# Shaping a nanobody against human Protocadherin Fat 4

Our target is a cadherin domain of human Protocadherin Fat 4.

Target sequence: GSSHYQAGVPEDAVVGSSVLQVAAADADEGTNADIRYRLQDEGTPFQMDPETGLITVREPLDFEARRQYSLTVQAMDRGVPSLTGRAEALIQLLDVNDNDPVV

Starting nanobody sequence: AVQLQASGGGFVQPGGSLRLSCAASGFTSGDYSMGWFRQAPGKEREFVSAIMWKYGYPYYADSVKGRFTISRDNSKNTVYLQMNSLRAEDTATYYCAANENFAIYTTNEGNYDYWGQGTQVTVSS

Backbone model:
Amino acid sequence: GSSHYQAGVPEDAVVGSSVLQVAAADADEGTNADIRYRLQDEGTPFQMDPETGLITVREPLDFEARRQYSLTVQAMDRGVPSLTGRAEALIQLLDVNDNDPVV
Amino acid sequence: AVQLQASGGGFVQPGGSLRLSCAASGFTSGDYSMGWFRQAPGKEREFVSAIMWKYGYPYYADSVKGRFTISRDNSKNTVYLQMNSLRAEDTATYYCAANENFAIYTTNEGNYDYWGQGTQVTVSS
Repeated sequence: GSSHYQAGVPEDAVVGSSVLQVAAADADEGTNADIRYRLQDEGTPFQMDPETGLITVREPLDFEARRQYSLTVQAMDRGVPSLTGRAEALIQLLDVNDNDPVV
Repeated sequence: AVQLQASGGGFVQPGGSLRLSCAASGFTSGDYSMGWFRQAPGKEREFVSAIMWKYGYPYYADSVKGRFTISRDNSKNTVYLQMNSLRAEDTATYYCAANENFAIYTTNEGNYDYWGQGTQVTVSS
């Protein structure tokens, strides 16, 4: 995995839309690691599945209110609680142009 | 099965231009993103550009903004990467990739499910 993630999401994305999958880099040992994920940030329109690392939209997005979010993700190995990882996710809201012709 | 066919690589002098194409087949819906990654010898593969198919909204790595343009042709299920003002550091194998997650792009290669074979771009005097 990477320590830095970037994703773009249209401002009209519905609640529940997938945004970004974060994964801990724990492949070399082949161990069955029980990794738990959390967002450290509060008050954002995003949520994170603690088992999968998937970030989804939690609340309606508003490009006019805020155009981007810089989120801090913590990954913890519950089998070895002293092991933790950190990643940054930059999520850019996109002002999608819905003026495109409808045919 | 989903298949991606990348083409358009070649040799070019610094400041020159190339256009890469990526033809797609086998998708069952229009809800996907397509993009380009590149890998120079001895380096990790890195994000270049992506486009959300439904919205046509493009994204670029900072290193290529203003020089590269990604676009799509719905009638051919093809994504193009127009590369202008090429530099030596753009030398790499370019890979087309696709992600069937609705309404997103990502810069992380692990979020892409399908990959084409690479096409070589060499920028050298």

Every structure here is a computer model, and every effect on binding is predicted from those models rather than measured.

## The CDR2 and CDR3 loops

We begin with Y to F at position 105, in the binder's CDR3, numbering straight along each chain. The starting design has no reliable placement on the target, so we cannot say what Y105 touches. Against the target, this variant is predicted to perform about on par with the start. Removing the hydroxyl leaves the placement uncertain, and we keep Y105.

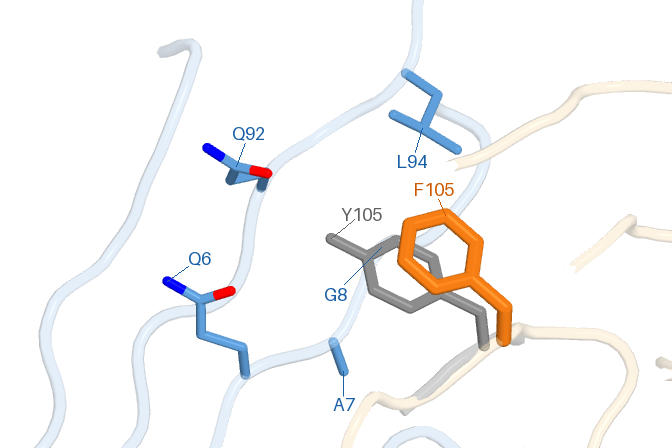
Y to F at position 105, with the old side chain in gray, the new one in orange, and target Q6, A7, G8, Q92 and L94 in blue. In every panel, a dashed line is a polar contact in that particular model; the text counts only contacts that most of the models share.

Next come M to R at position 52 and Y to L at position 59, both in CDR2, again with no contacts to start from. Under this variant, interaction with the target is expected to be disfavored. The nanobody still finds no settled position, so the structure offers no explanation.

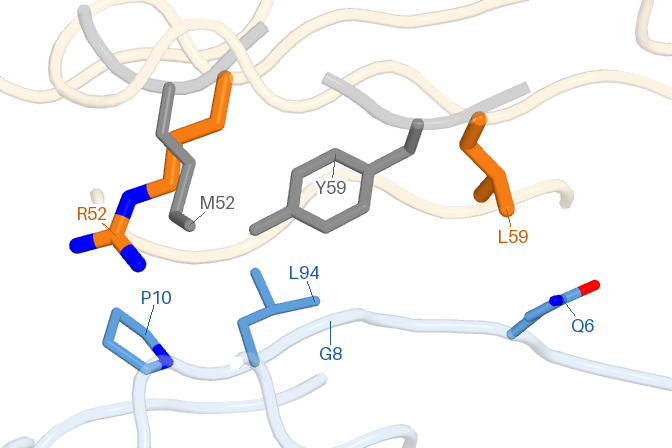
M to R at position 52 and Y to L at position 59, with target Q6, G8, P10 and L94.

Now take M to L at position 52 alone, with the methionine's partners still unknown. Looking at this mutation, the predicted binding verdict is favorable. We get a credible complex, in which binder L52 rests against target P10. Leucine is less flexible than methionine and plausibly makes a neater nonpolar fit to the proline ring. This becomes the running best.

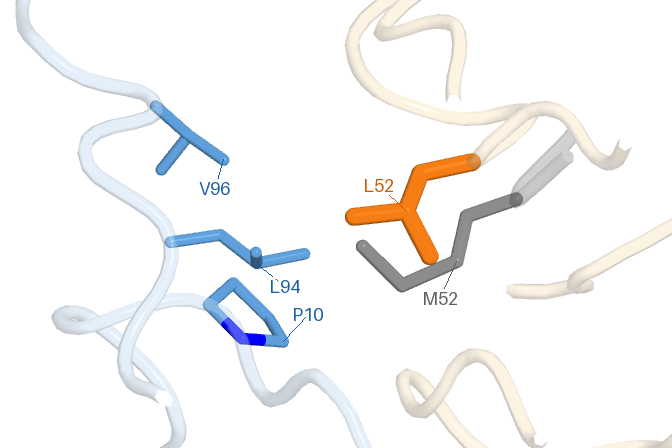
M to L at position 52, with target P10, L94 and V96.

## Around target P10 and along the neighboring strands

Consider Y to F at position 55, in CDR2. The tyrosine lies against target P10, D12 and V96 and hydrogen bonds to D12. The computed effect on binding, judged against the running best, is a large reduction. The complex loses its defined arrangement. Since only a hydroxyl is gone, its bond to the D12 carboxylate looks like an important anchor.

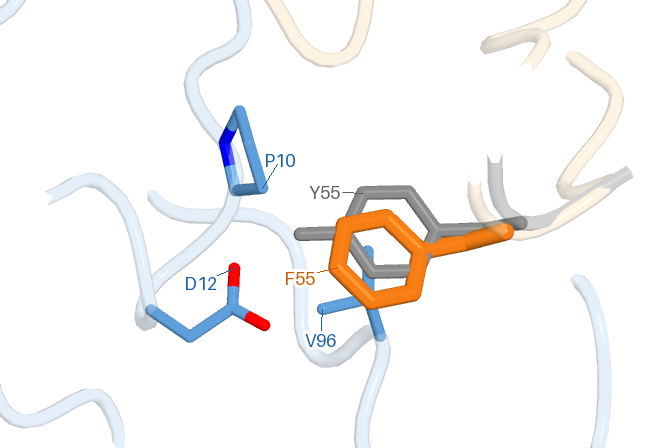
Y to F at position 55, laid onto the earlier design's pose, with target P10, D12 and V96.

In CDR3, we pair Y to N at position 105 with T to Y at position 107. Y105 covers target A7, V19 and L20 and hydrogen bonds to the V19 backbone, while T107 touches target Q6 and bonds to its backbone. The pair probably impairs binding severely, according to the prediction. No dependable complex forms. Lost nonpolar surface at 105 or crowding at 107 could be responsible.

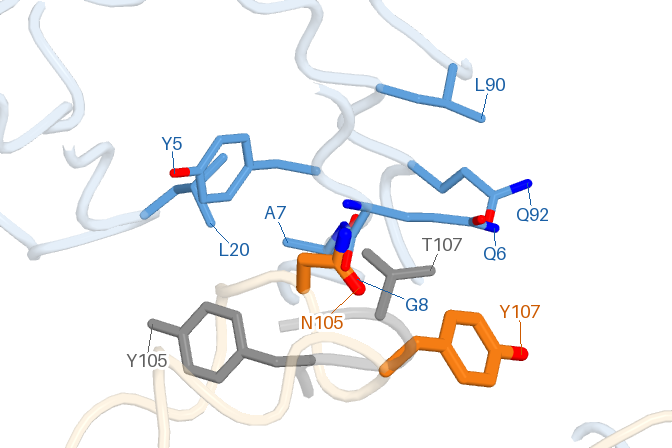
Y to N at position 105 and T to Y at position 107, laid onto the earlier design's pose, with target Q6, A7, G8 and L20.

What about Y to L at position 105 alone, replacing that same ring over target A7, V19 and L20? Under this mutation, predicted binding is worse. L105 makes a backbone-to-backbone hydrogen bond with target G8, but the tyrosine's contacts vanish. CDR2 feels it too: Y55 stops packing against target D12, Y57 leaves target V96, and Y59 switches its hydrogen bond from target Q92 to Q6. In this pose, the tyrosine seems to steady both loops.

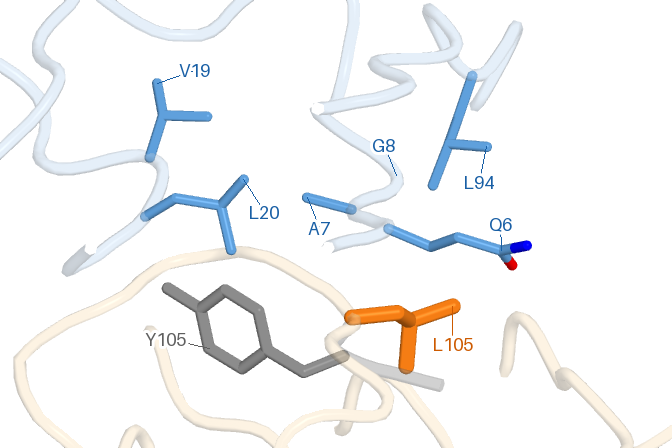
Y to L at position 105, with target A7, G8, V19 and L20.

Now we combine Y to L at position 55 with I to T at position 104. Y55 holds target P10, D12 and V96, and I104, in CDR3, pairs its backbone with that of target G8. Against the target, this variant is predicted to perform worse than the running best. The nanobody shifts, with L55 keeping only target P10, T104 meeting target V9 and V19, and binder Y105 taking over the G8 bond. Losing the D12 bond is a likely cost, though the two effects are entangled.

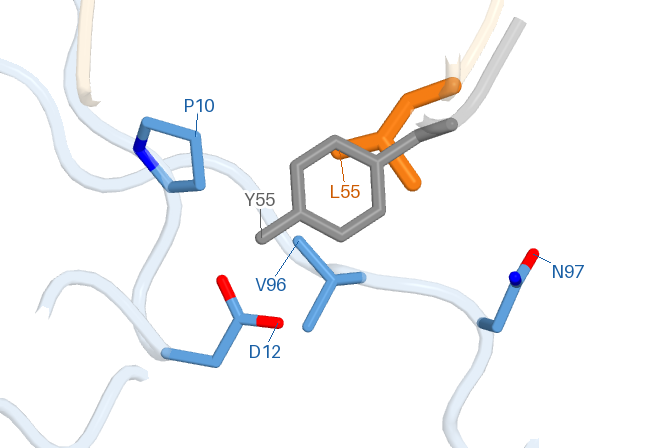
Y to L at position 55, with target P10, D12 and V96.

Take T to G at position 106, a CDR3 residue whose backbone bonds to the backbone of target Q6. Under this variant, interaction is expected to be disfavored. The placement becomes uncertain. Glycine can make the same bond, so the threonine may help by holding the chain in an extended shape.

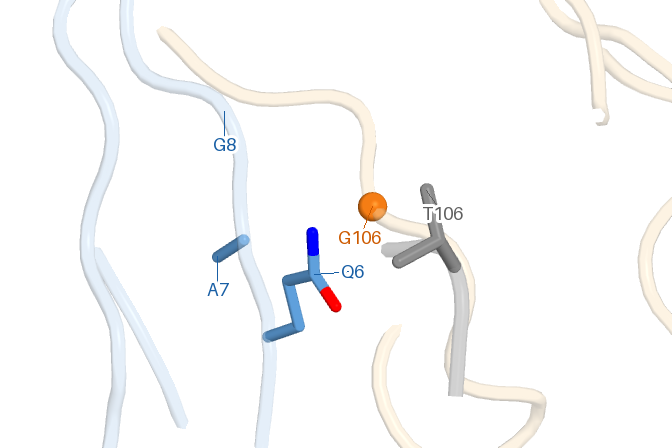
T to G at position 106, laid onto the earlier design's pose, with target Q6, A7 and G8.

Next are Y to W at position 57 and A to S at position 103. Y57, in CDR2, sits on target L94 and V96, while A103, in CDR3, only grazes target G8, V9 and V19. Looking at this pair, the predicted verdict is unfavorable. We have no trustworthy structure to inspect. Tryptophan may be too bulky for that patch, but the serine could also contribute.

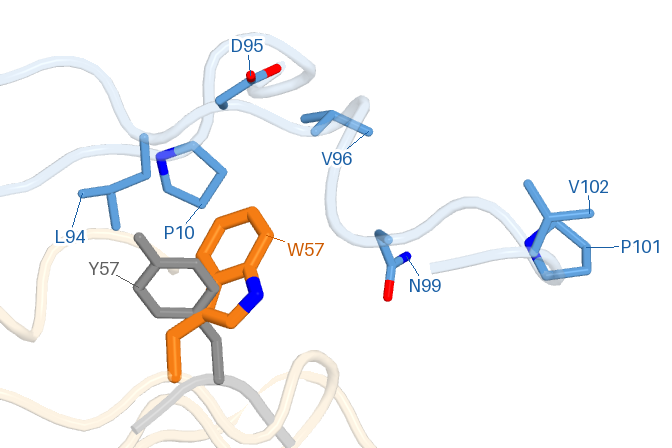
Y to W at position 57, with target P10, L94, D95 and V96.

Here we make P to V at position 58 and N to T at position 111. P58, in CDR2, just brushes target V102. N111, in CDR3, lies against target Q21 and bonds to its backbone. The computed effect on binding is a large reduction, and the docking becomes unreliable. Threonine may not reach as far as asparagine's amide, or CDR2 may miss proline's rigidity.

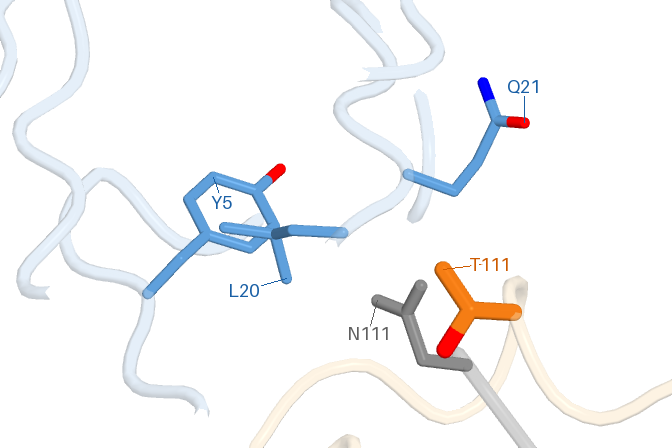
N to T at position 111, with target Y5, L20 and Q21.

Then come Y to V at position 55 and T to H at position 106, changing the residues bonded to target D12 and Q6, respectively. This pair probably impairs binding, as modelled. No clear pose emerges. Valine's side chain cannot bond to D12, which fits the other replacements at 55, although the histidine's share is unknown.

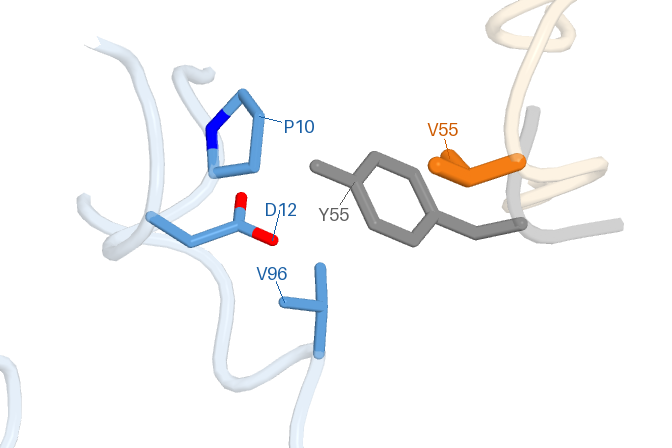
Y to V at position 55, with target P10, D12 and V96.

## CDR3 and the target stretch from S18 to Q21

Our running best still carries only the leucine at 52. We try I to S at position 104, where isoleucine contributes a backbone bond to target G8. Under this mutation, predicted binding is better.

The pose moves, and S104 nestles against target V9 and V19, hydrogen bonding to the V19 backbone. Binder F102 leaves target P10 and gains S18 and V19. In CDR2, Y59 trades target Q92 for Q6, and Y55 loses its packing against target D12. A small polar residue may let CDR3 settle closer to the strand. We carry S104 forward.

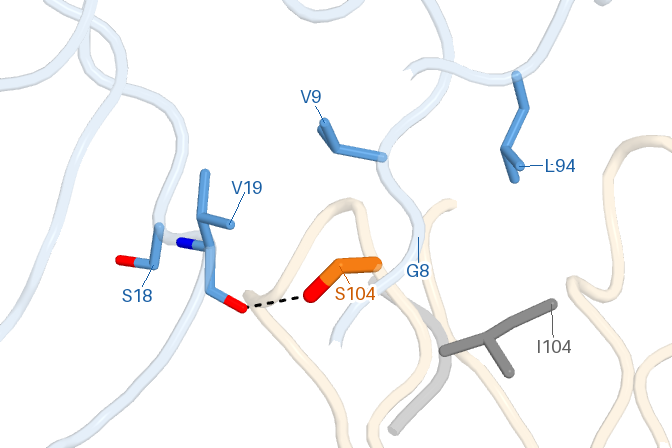
I to S at position 104, with target G8, V9, S18 and V19.

Nearby in CDR3, we make F to R at position 102. The ring spans target S18, V19, L20 and L54. Against the target, this variant is predicted to perform roughly on par with the running best. R102 retains S18 and V19, and binder Y55 regains its packing against target D12. Arginine's long hydrocarbon stem may partly stand in for the ring. We keep F102.

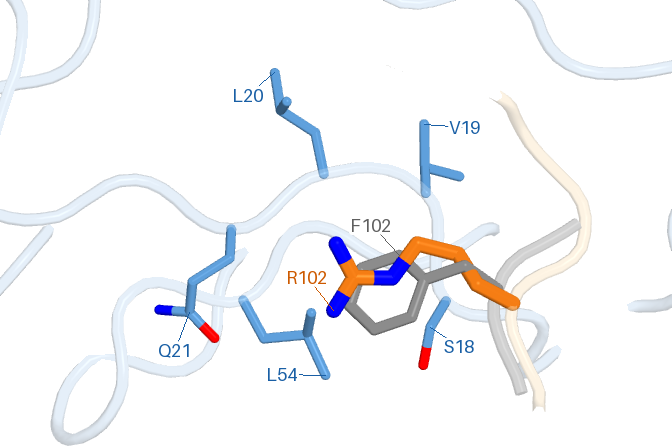
F to R at position 102, with target S18, V19, L20 and L54.

Now take Y to M at position 57, over target L94 and V96, with F to S at position 102, over the patch we just saw. Under this variant, interaction is expected to be disfavored. M57 keeps the tyrosine's partners, but S102 scarcely reaches target S18, and binder A103 loses its backbone bond to that residue. This suggests that 102 needs some bulk, without clearing the methionine.

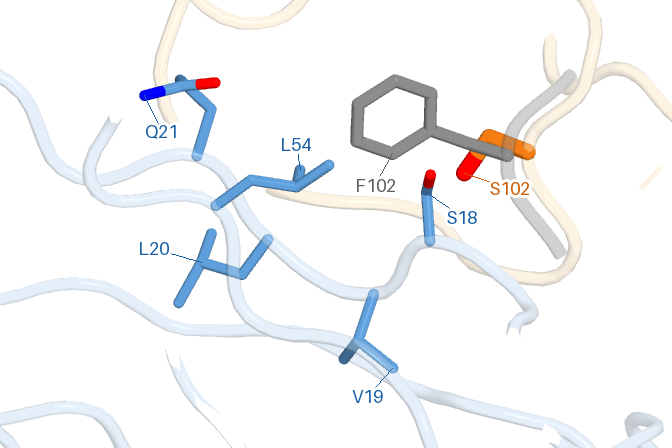
F to S at position 102, with target S18, V19, L20 and L54.

What about S to D at position 104, where serine touches target V9 and V19 and bonds to the V19 backbone? Looking at this mutation, the predicted verdict is strongly unfavorable. The nanobody no longer docks convincingly. A likely reason is the cost of burying a negative charge beside valines.

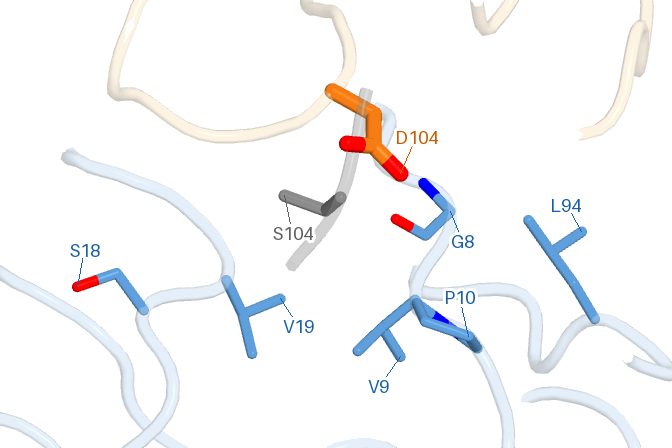
S to D at position 104, with target G8, V9, S18 and V19.

Next we pair S to I at position 104 with N to L at position 111. The old residues bond to the backbones of target V19 and Q21, respectively. The computed effect, judged against the running best, is a large reduction. No reliable pose remains. Our earlier running best docked with I104 and differs from this variant only at 111, so the asparagine's amide appears to matter.

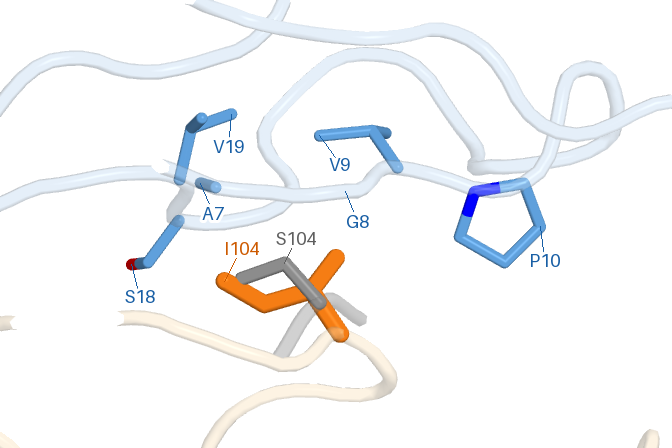
S to I at position 104, with target G8, V9, S18 and V19.

## CDR3 between target Y5 and Q21

We now combine Y to W at position 57 with T to H at position 106. Y57 covers target L94 and V96, and in the current pose T106 touches target A7 and bonds to the Q6 backbone. The pair probably impairs binding, and by a wide predicted margin. W57 keeps only L94, H106 lies against target L20 instead, and binder S104 loses its packing against target V19. The larger rings may fit poorly, but neither is tested alone.

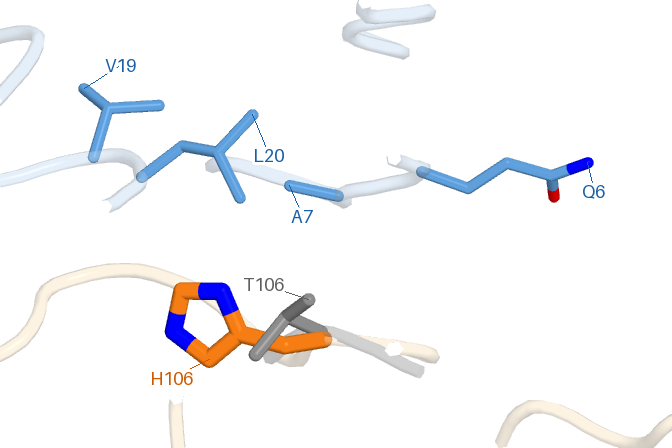
T to H at position 106, with target Q6, A7, V19 and L20.

Further along CDR3 are N to G at position 108 and N to E at position 111. N108 leans on target Y5, and N111 holds target Q21 and its backbone. Under these mutations, predicted binding is much worse. G108 makes no lasting contact, and E111 merely skims target Y5, L20 and Q21. Glycine has no side chain to pack, and a carboxylate cannot donate a hydrogen bond as an amide can, so either could explain the drop.

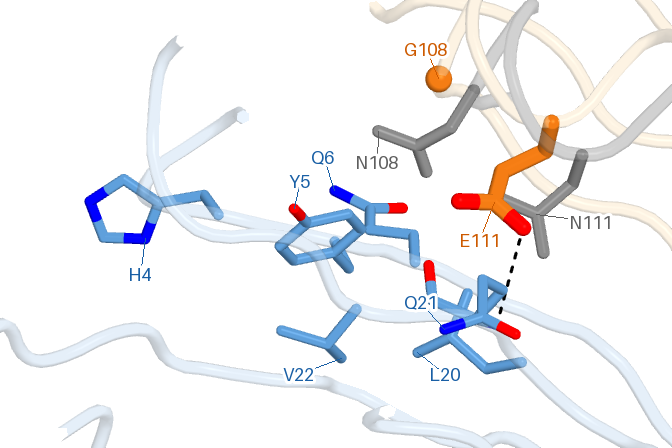
N to G at position 108 and N to E at position 111, with target H4, Y5, L20 and Q21.

Consider N to R at position 101 with Y to I at position 105, both in CDR3. N101 hardly reaches target S18, while Y105 now lies against target G8 and L94 and pairs its backbone with G8. Against the target, this variant is predicted to perform better than the running best, and we keep both mutations.

R101 hydrogen bonds to target Q21, and I105 preserves the G8 bond. Binder Y55 again packs against target D12, while binder Y59 gains contact with target G8 and a bond to Q92. Arginine's reach may help, as may isoleucine's preference for extended backbones, but we cannot divide the credit. Notice that the earlier leucine at 105 replaced a tyrosine with different contacts, in a different pose.

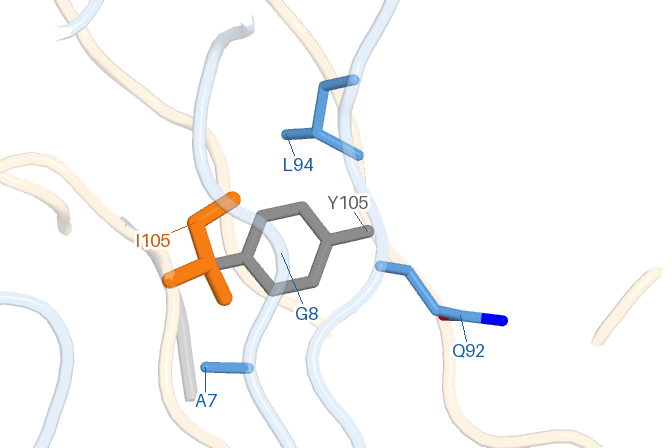
Y to I at position 105, with target A7, G8, Q92 and L94.

## The interface as a whole

The best design overall carries M to L at position 52, N to R at position 101, I to S at position 104 and Y to I at position 105. It is predicted to bind far better than the start, with moderate confidence in the modelled interface.

Final sequence: AVQLQASGGGFVQPGGSLRLSCAASGFTSGDYSMGWFRQAPGKEREFVSAILWKYGYPYYADSVKGRFTISRDNSKNTVYLQMNSLRAEDTATYYCAANERFASITTNEGNYDYWGQGTQVTVSS

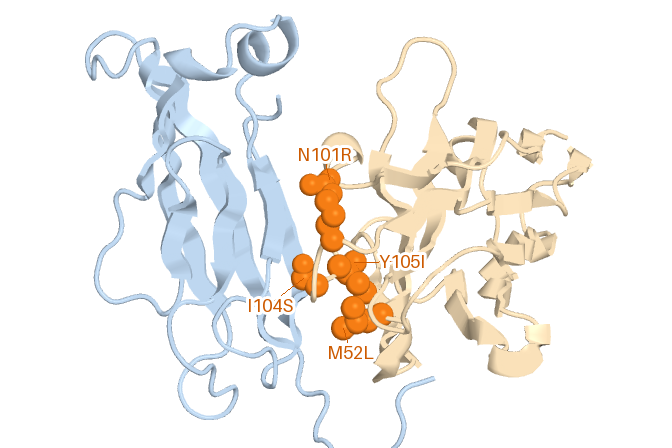
The final complex, with the target in pale blue, the binder in pale orange, and side chains that differ from the start as orange spheres.

So what does this target want? The predictions favor a CDR3 that hydrogen bonds to exposed target backbone: binder A103 to S18, S104 to V19, I105 to G8, T107 to Q6, N108 to H4 and N111 to Q21. They favor a small, uncharged polar residue at 104, threonine at 106 and asparagine at 111. Position 102 accepts a substantial side chain, either phenylalanine or arginine, and arginine at 101 is favored together with isoleucine at 105.

In CDR2, they favor leucine at 52 against target P10, and tyrosine at 55 with its hydroxyl on target D12. Binder Y57 covers target L94 and V96, while binder Y59 bonds to target Q6 and Q92.

The clearest things to avoid, in these predictions, are losing the hydroxyl at 55, a negative charge at 104 and glycine at 106. With less certainty, because the mutations come in pairs, they also argue against replacing N111, shrinking 102 or putting larger rings at 57, 106 and 107.